Designing a minibinder for a DUF1488 family protein

The target is a DUF1488 family protein from Oxalobacteraceae.

Target sequence: MPTNASAPNAAPSAPAISAISATGTGIGFVVRVESANRECFVTNEALDHLCGRKLAQAENTTAFRAFEAKIAGVARRKIHAGVAGTPLLLTPDSFH

Starting binder: MSRRERRLLEKLVEFIERNPELRKKYEEYKRRRPNAVALRFSVFDALMKASGPEAEELKALFQALGESFLRAIRAA

The predicted pose of the binder on its target:
Amino acid sequence: MPTNASAPNAAPSAPAISAISATGTGIGFVVRVESANRECFVTNEALDHLCGRKLAQAENTTAFRAFEAKIAGVARRKIHAGVAGTPLLLTPDSFH
Amino acid sequence: MSRRERRLLEKLVEFIERNPELRKKYEEYKRRRPNAVALRFSVFDALMKASGPEAEELKALFQALGESFLRAIRAA
């Protein structure tokens, strides 16, 4: 059984984002906030915005993974702010 | 559920039934009970592709139902 010294908080056993699902209009994913999971959806246009260019469809998952921490952070802030709707929709405006 | 919401739910069911890929995924879900999250993302993707005020109303209802979506369409 690992000790507390070998399981630092910076390497949690539960991933921040899971259930990543690429679709034609965006990427669906699940974010864990406290004890609950929340379905989210980031649009292709939001990924273009984050990258500063128009992405090919094949590039979207790679871009998502490259910006995963920022996408998760924005999703969590909106969840804590009480933004309604499931999936929680993240558009280019969500990252301004 | 209001009468307006029931009418929108019926239209959402028809939207899914008109889409062969969504219809197939829904039938697989009913038979096998796989992860409902993937089905919900597929429905949302199709709604994001659709245009017009009806599509916006359906998307709003879908987002309001959230995880209850599948229970709602079985009950309707």
């Amino acid at each position: 059984m690992p000790t507390n010294a070998s399981a630092p908080n910076a390497a949690p056993s539960a991933p921040a984002i899971s259930a990543i699902s690429a679709t034609g209009t965006g990427i669906g994913f699940v974010v864990r906030v406290e004890s609950a999971n929340r379905e989210c959806f980031v649009t292709n246009e939001a990924l273009d915005h984050l990258c500063g260019r128009k992405l090919a469809q094949a590039e979207n998952t790679t871009a998502f993974r490259a910006f995963e921490a920022k996408i998760a952070g924005v999703a969590r802030r909106k969840i804590h702010a009480g933004v309604a709707g499931t999936p929680l929709l993240l558009t280019p405006d969500s990252f301004h | 559920m209001s009468r307006r919401e029931r009418r929108l739910l019926e239209k959402l069911v028809e939207f899914i039934e008109r889409n062969p890929e969504l219809r197939k995924k829904y039938e697989e879900y009913k038979r096998r009970r796989p992860n409902a999250v993937a089905l919900r993302f597929s429905v949302f993707d199709a709604l994001m592709k659709a245009s017009g005020p009806e599509a916006e109303e359906l998307k709003a209802l879908f987002q309001a139902l959230g995880e209850s979506f599948l229970r709602a369409i079985r009950a309707a």

Nothing here is measured in a lab: every structure and every outcome is a computed prediction.

The first mutant combines F44M and M48A in the binder's third helix. Phe44 rests against the target's Phe41, Pro87 and Leu89, and Met48 against its Thr25. Would the mutant bind less well than the starting design? Yes, it is predicted to bind far less well, with no reliable placement on the target. Trading a ring for a flexible chain and trimming a methionine probably both remove hydrophobic contact, though their effects cannot be separated.

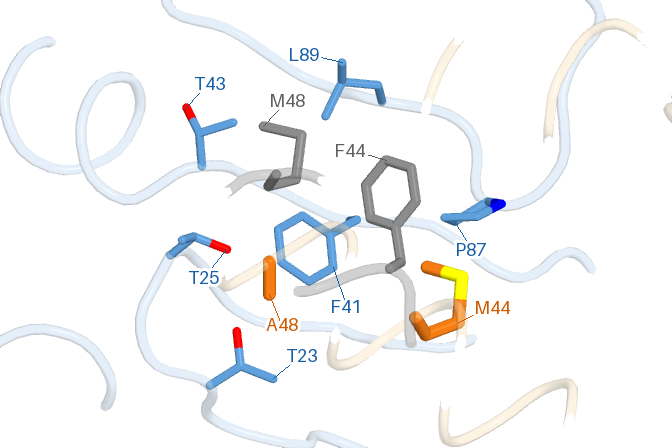
F44M and M48A are overlaid on the earlier pose near target Thr25, Phe41, Pro87 and Leu89, with old side chains gray, new ones orange and target residues blue. Each close-up shows one of several predicted models, with close polar atoms joined by dashes; the text counts only contacts that most of the models share.

The starting design remains the current lead. Its Phe41 lies across the target's Ser21, Gly28, Phe29 and Glu39, while its Phe62, in the fourth helix, meets target Pro87. Should F41M with F62L be avoided? Yes, predicted binding drops sharply, and the binder's position becomes uncertain. Both replacements are hydrophobic, which suggests that a flat ring matters at one or both sites.

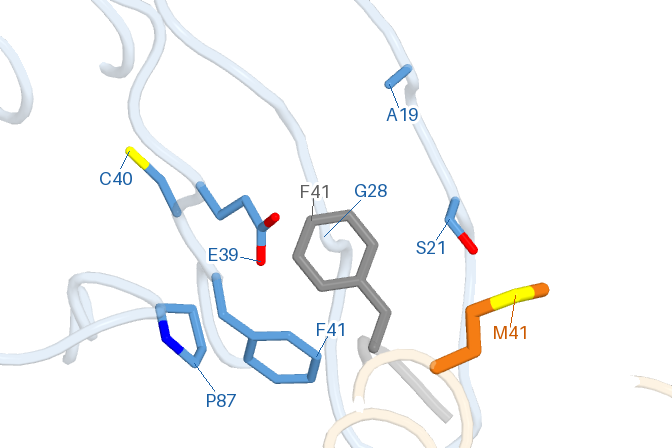
F41M is overlaid on the earlier pose near target Ser21, Gly28 and Glu39.

Binder Gln63, also in the fourth helix, lies against target Gly85 and Thr86. It forms a backbone-to-backbone hydrogen bond with Thr86 and also hydrogen-bonds to the Pro87 backbone. Is Q63Y harmful or helpful to the complex? Very harmful, in the prediction. No convincing docked arrangement emerges, perhaps because a bulky ring cannot reproduce glutamine's close polar fit to this target loop.

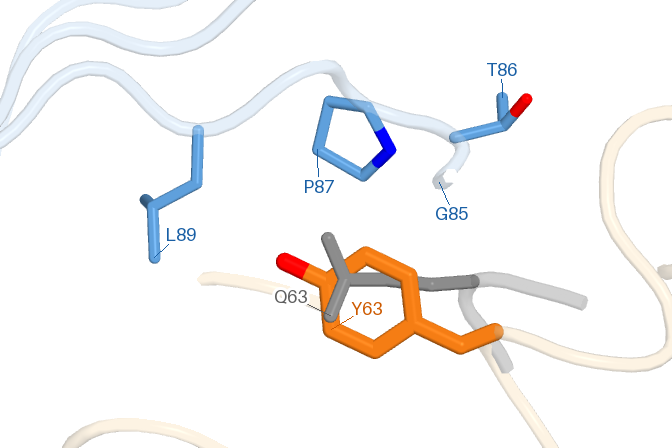
Q63Y is shown with target Gly85, Thr86 and Pro87.

F41Q with K49D changes the binder ring that covers target Gly28 and a lysine that leans on target Thr25. Would this mutant bind less well than the current lead? Yes, far less well by prediction, and it finds no dependable pose. Glutamine gives up the aromatic surface, while aspartate shortens the lysine and reverses its charge. Either could be responsible.

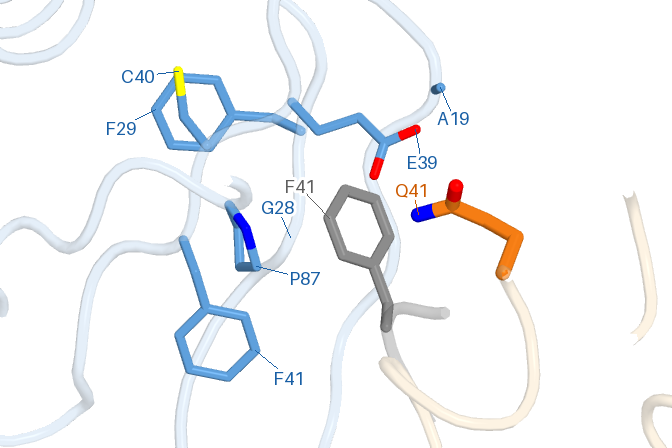
F41Q is overlaid on the earlier pose near target Gly28, Phe29 and Glu39.

Binder Asp45, in the third helix, nestles against target Thr23 and Thr25, hydrogen-bonding to both and to the backbone of Gly24 and Thr25. Should D45N be avoided when paired with Q63I, at the glutamine beside target Gly85 to Pro87? Yes, computed binding falls steeply. Asn45 keeps the aspartate's contacts. Ile63 retains Gly85 and the backbone bond to Thr86, but loses the Thr86 packing and the Pro87 hydrogen bond. That points toward position 63, although losing the charge at 45 could also weaken bonds that look intact.

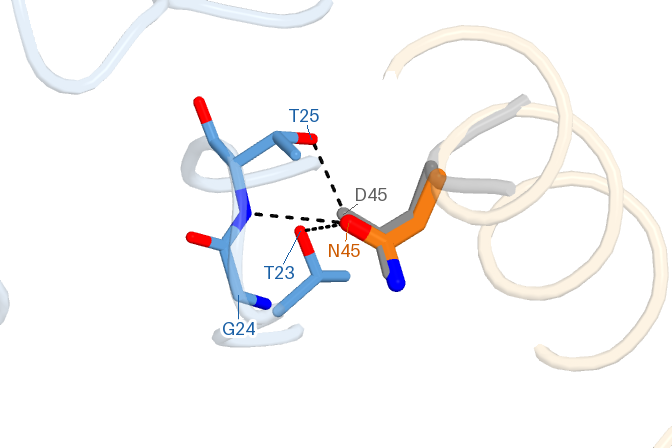
D45N is shown with target Thr23, Gly24 and Thr25.

Pro34 sits in a binder loop ahead of the third helix and has no lasting contact with the target. Is P34T harmful or helpful? Helpful, with a large predicted gain, and this mutant becomes the current lead. Thr34 also stays clear of the target, so contacts do not explain the gain. Releasing proline's backbone constraint may let the following helix settle more favorably.

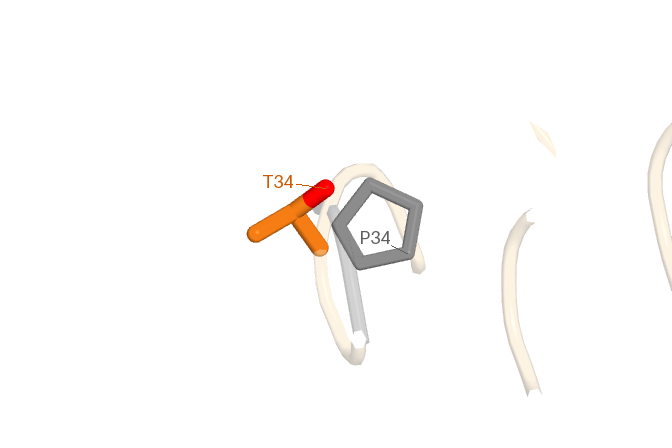
P34T is shown with no target residue close enough to draw.

Glu28, in the binder's second helix, lies away from the interface. Would E28D bind less well than the current lead? No, it is expected to bind about as well, and the edit is not kept. Asp28 has the same charge and is likewise out of contact, so shortening the side chain probably changes little.

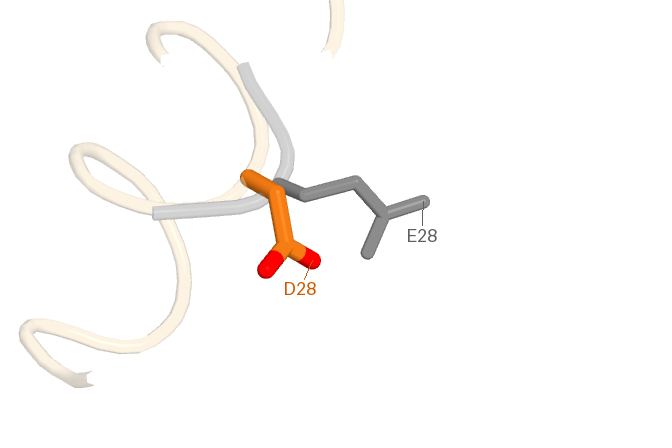
E28D is shown with no target residue in range.

Ala38 belongs to the binder's third helix but makes no consistent target contact. Should A38E be avoided? Not necessarily; the prediction is neutral, and the lead keeps its alanine. Glu38 only grazes target Ser21, apparently too lightly to add anything.

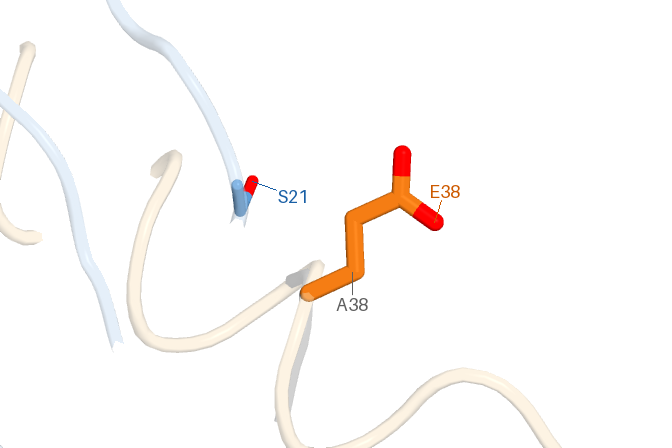
A38E is shown with target Ser21.

F41Y adds a hydroxyl to the binder ring that spans target Ser21, Gly28, Phe29 and Glu39. Is it harmful or helpful? Harmful, by a wide predicted margin. Tyr41 packs against target Ser21, Gly28 and Phe41 and hydrogen-bonds to the backbone of Phe29 and Cys40. However, it loses its packing with Phe29 and Glu39, and a contact that the lead's Val37 makes with target Glu39 disappears too. Accommodating the hydroxyl seems to cost more than the new hydrogen bonds repay.

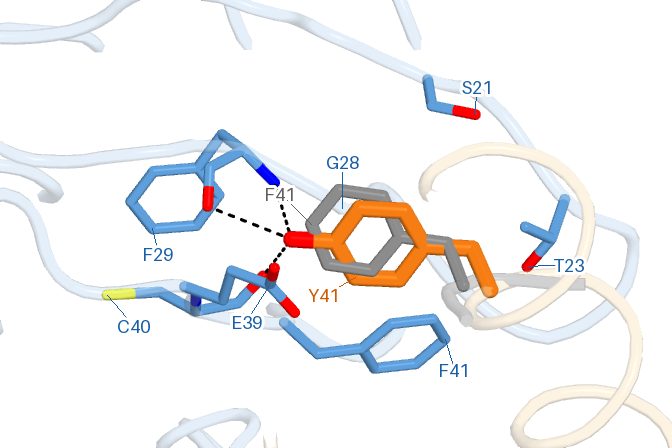
F41Y is shown with target Ser21, Gly28, Phe29, Glu39, Cys40 and Phe41.

D45Q with F62Y alters the binder aspartate bonded to the target's Thr23 to Thr25 loop and the ring against target Pro87. Would this pair bind less well than the current lead? Yes, the modelled loss is severe, and no trustworthy pose remains. Glutamine may be too long for the loop, or tyrosine's hydroxyl may fit poorly near the proline.

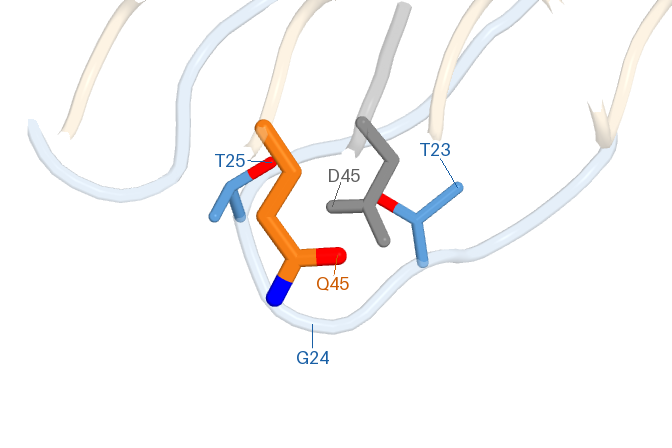
D45Q is shown with target Thr23, Gly24 and Thr25.

F62E changes only the binder ring that meets target Pro87. Should it be avoided? Yes, predicted binding drops a long way. Glu62 holds no stable contact and the binder shifts, separating its Val37, Met48 and Gln63 from target Glu39, Thr25 and Gly85, respectively. Aromatic rings pack well against proline, whereas a carboxylate prefers water, so Phe62 probably helps steady the whole interface.

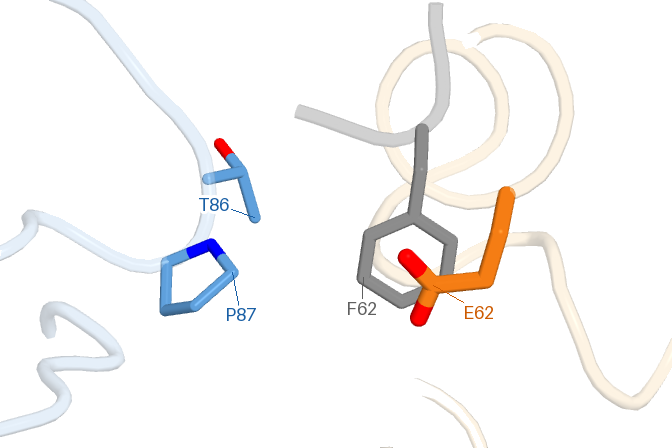
F62E is shown with target Thr86 and Pro87.

Neither Glu14, in the binder's first helix, nor Leu65, in its fourth, engages the target. Is E14A with L65D harmful or helpful? The prediction is that it does serious harm. The new residues make no lasting target contact either, yet binder Gln63 loses its packing on target Gly85. An aspartate in place of leucine could unsettle the fourth helix, though E14A may contribute.

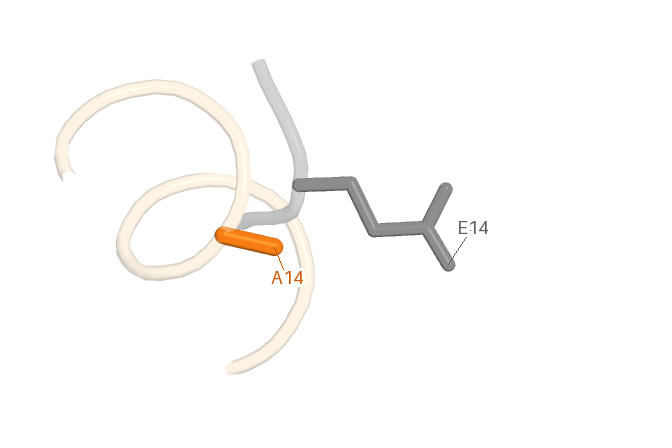
E14A is shown with no target residue near enough to include.

Leu22 in the binder's second helix and Val43 in its third also lack regular target contacts. Would L22A with V43I bind less well than the current lead? No, it is predicted to bind better, and both edits go into the new lead. Neither replacement engages the target, leaving the gain unexplained by contacts. One side chain shrinks and the other grows, which might improve the binder's own packing, but neither can be credited alone.

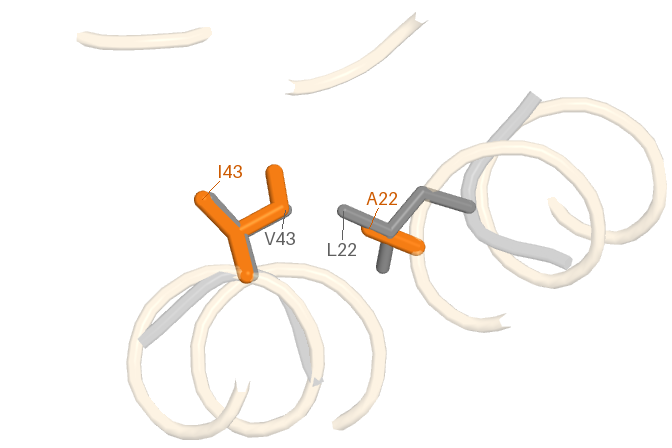
L22A and V43I are shown with no target residue within drawing range.

Glu67, in a binder loop after the fourth helix, puts a negative charge close to the target's negative Glu39. Should E67H be avoided? Not necessarily; computed binding is about the same, and the edit is not adopted. His67 replaces the like-charge pairing with a hydrogen bond to Glu39. That sounds favorable, but the original repulsion may be mild, perhaps offset by the salt bridge from binder Arg40 to the same glutamate.

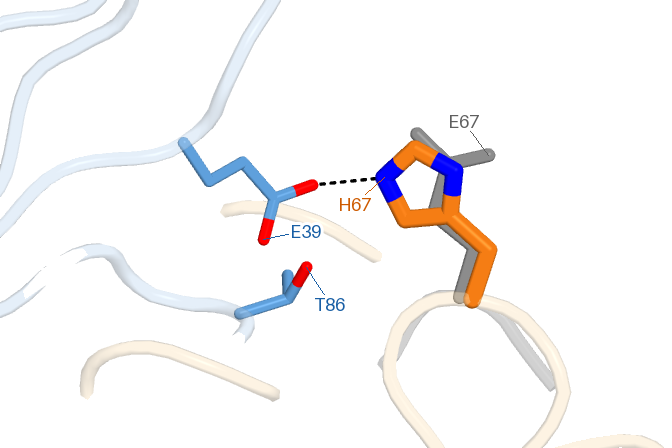
E67H is shown with target Glu39 and Thr86.

F41I with F62V puts branched side chains in place of the binder rings over target Gly28 and Pro87. Is the pair harmful or helpful? Strongly harmful, according to the prediction. Ile41 touches target Gly28 and Phe41 but lets go of Ser21, Phe29 and Glu39, while Val62 loses Pro87 and only brushes Thr86. These smaller groups seem unable to cover the same surface.

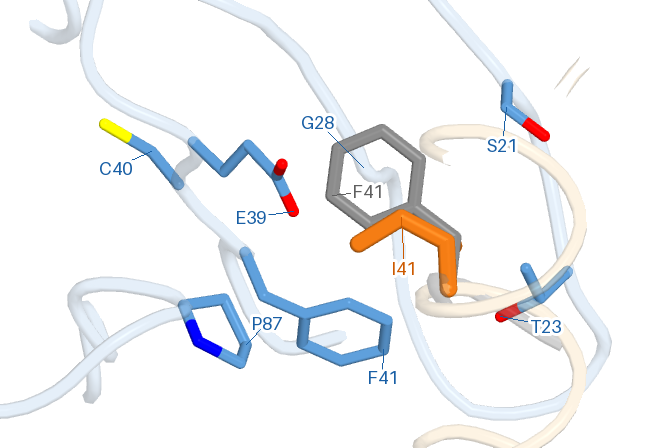
F41I is shown with target Ser21, Gly28, Glu39 and Phe41.

Binder Gly66 just skims target Thr86, and its loop neighbor Glu67 sits near target Glu39. Would G66A with E67H bind less well than the current lead? Yes, it is predicted to bind less well. Ala66 now presses on Thr86, while His67 makes only glancing contact with Glu39 and Thr86, without the hydrogen bond. Since E67H alone is neutral on this lead, the added methyl is the likely trouble, perhaps crowding or reshaping the loop.

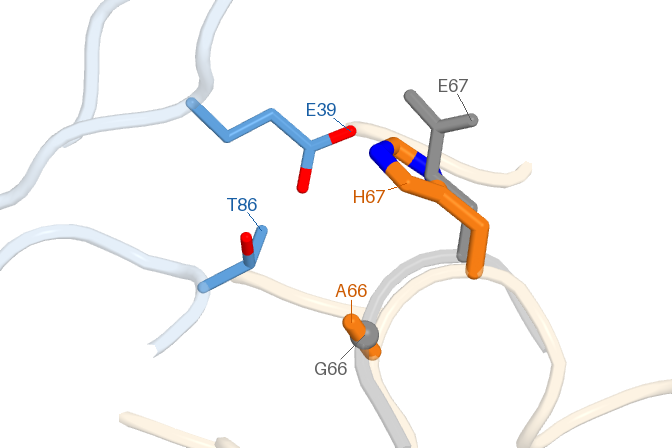
G66A and E67H are shown with target Glu39 and Thr86.

Binder Val37 rests on target Glu39, one helical turn from the Phe41 ring that spans target Ser21, Gly28, Phe29 and Glu39. Should V37F with F41M be avoided? Yes, expected binding falls heavily, and the binder has no well-defined position. A ring at 37 does not appear to replace the one lost at 41, and it may add crowding of its own.

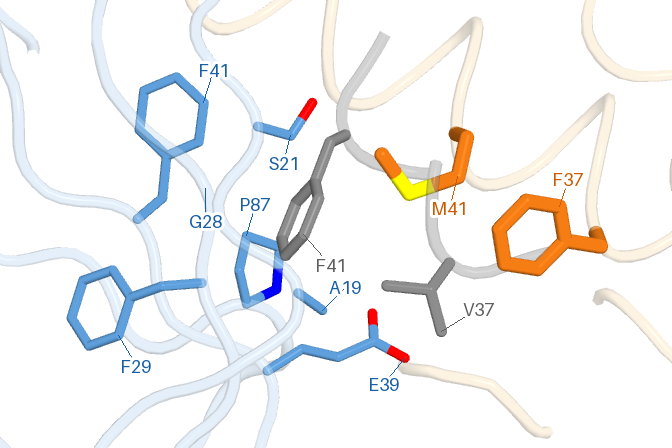
V37F and F41M are overlaid on the earlier pose near target Ser21, Gly28, Phe29 and Glu39.

Ala76 ends the binder chain, clear of the target. Is A76Q harmful or helpful? Neither; it is roughly neutral in the prediction and is not carried forward. Gln76 also stays out of contact, and a chain end can probably accommodate a polar group easily.

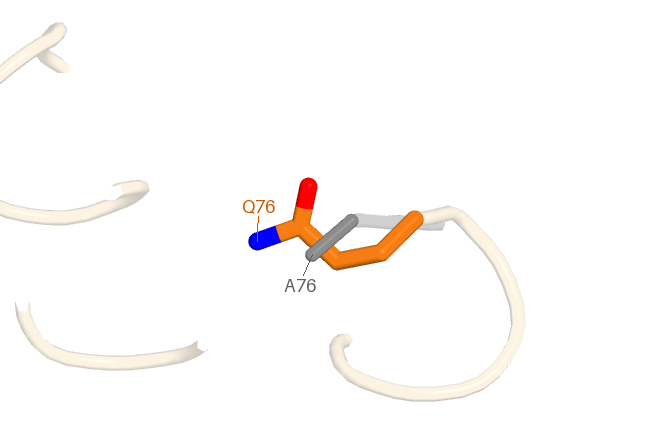
A76Q is shown with no target residue close enough to draw.

Ile73, in the binder's fifth helix, has no persistent target contact. Would I73L bind less well than the current lead? Yes, predicted binding is weaker. Leu73 does not engage the target either, so contacts offer no explanation, though the different branching might disturb packing within the binder.

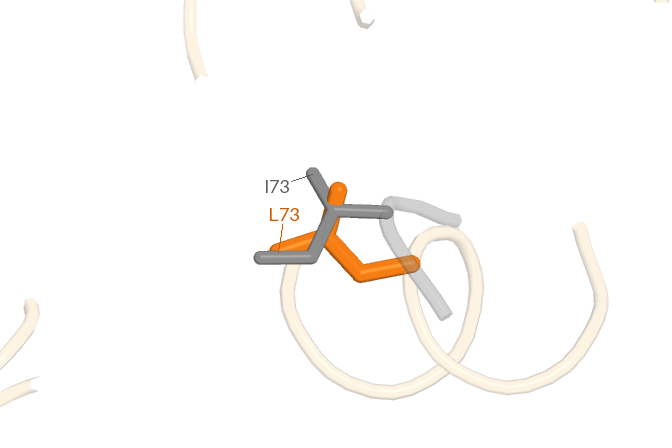
I73L is shown with no target residue in range.

The best design overall carries P34T, L22A and V43I. It is predicted to bind far better than the starting design, with a confidently modelled interface.

Final binder: MSRRERRLLEKLVEFIERNPEARKKYEEYKRRRTNAVALRFSIFDALMKASGPEAEELKALFQALGESFLRAIRAA

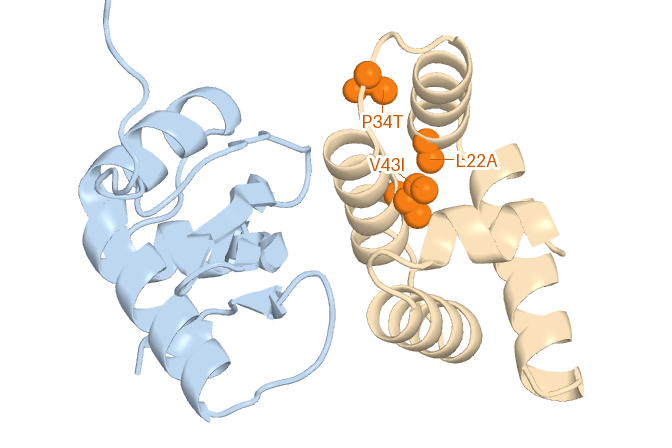
The final complex has the target in pale blue, the binder in pale orange and side chains that differ from the start as orange spheres.

The predictions favor an interface carried by the binder's third and fourth helices. They prefer phenylalanine at 41, across the target surface around Gly28, and at 62, against target Pro87. Even tyrosine at 41 is costly, as is glutamate at 62. They also favor Gln63, whose slim polar side chain suits the target's Gly85 to Pro87 loop where a bulky ring does not.

Binder Phe44 supplies hydrophobic contact with target Phe41, Pro87 and Leu89. Asp45 offers a short hydrogen-bond acceptor to the target's Thr23 to Thr25 loop, with Met48 and Lys49 laying long side chains on Thr25. Binder Val37 and a positive Arg40 attend to target Glu39. These look worth keeping, although Arg40 is never varied and the others change only in pairs.

The predictions argue against shrinking the binder's aromatic residues, adding bulk at 66, or assuming that a new hydrogen bond is a gain. The improvements all come from positions without steady target contact, but such positions can also do harm, as I73L and the E14A and L65D pair show. The favored approach is to preserve the contact face and adjust the scaffold behind it with care.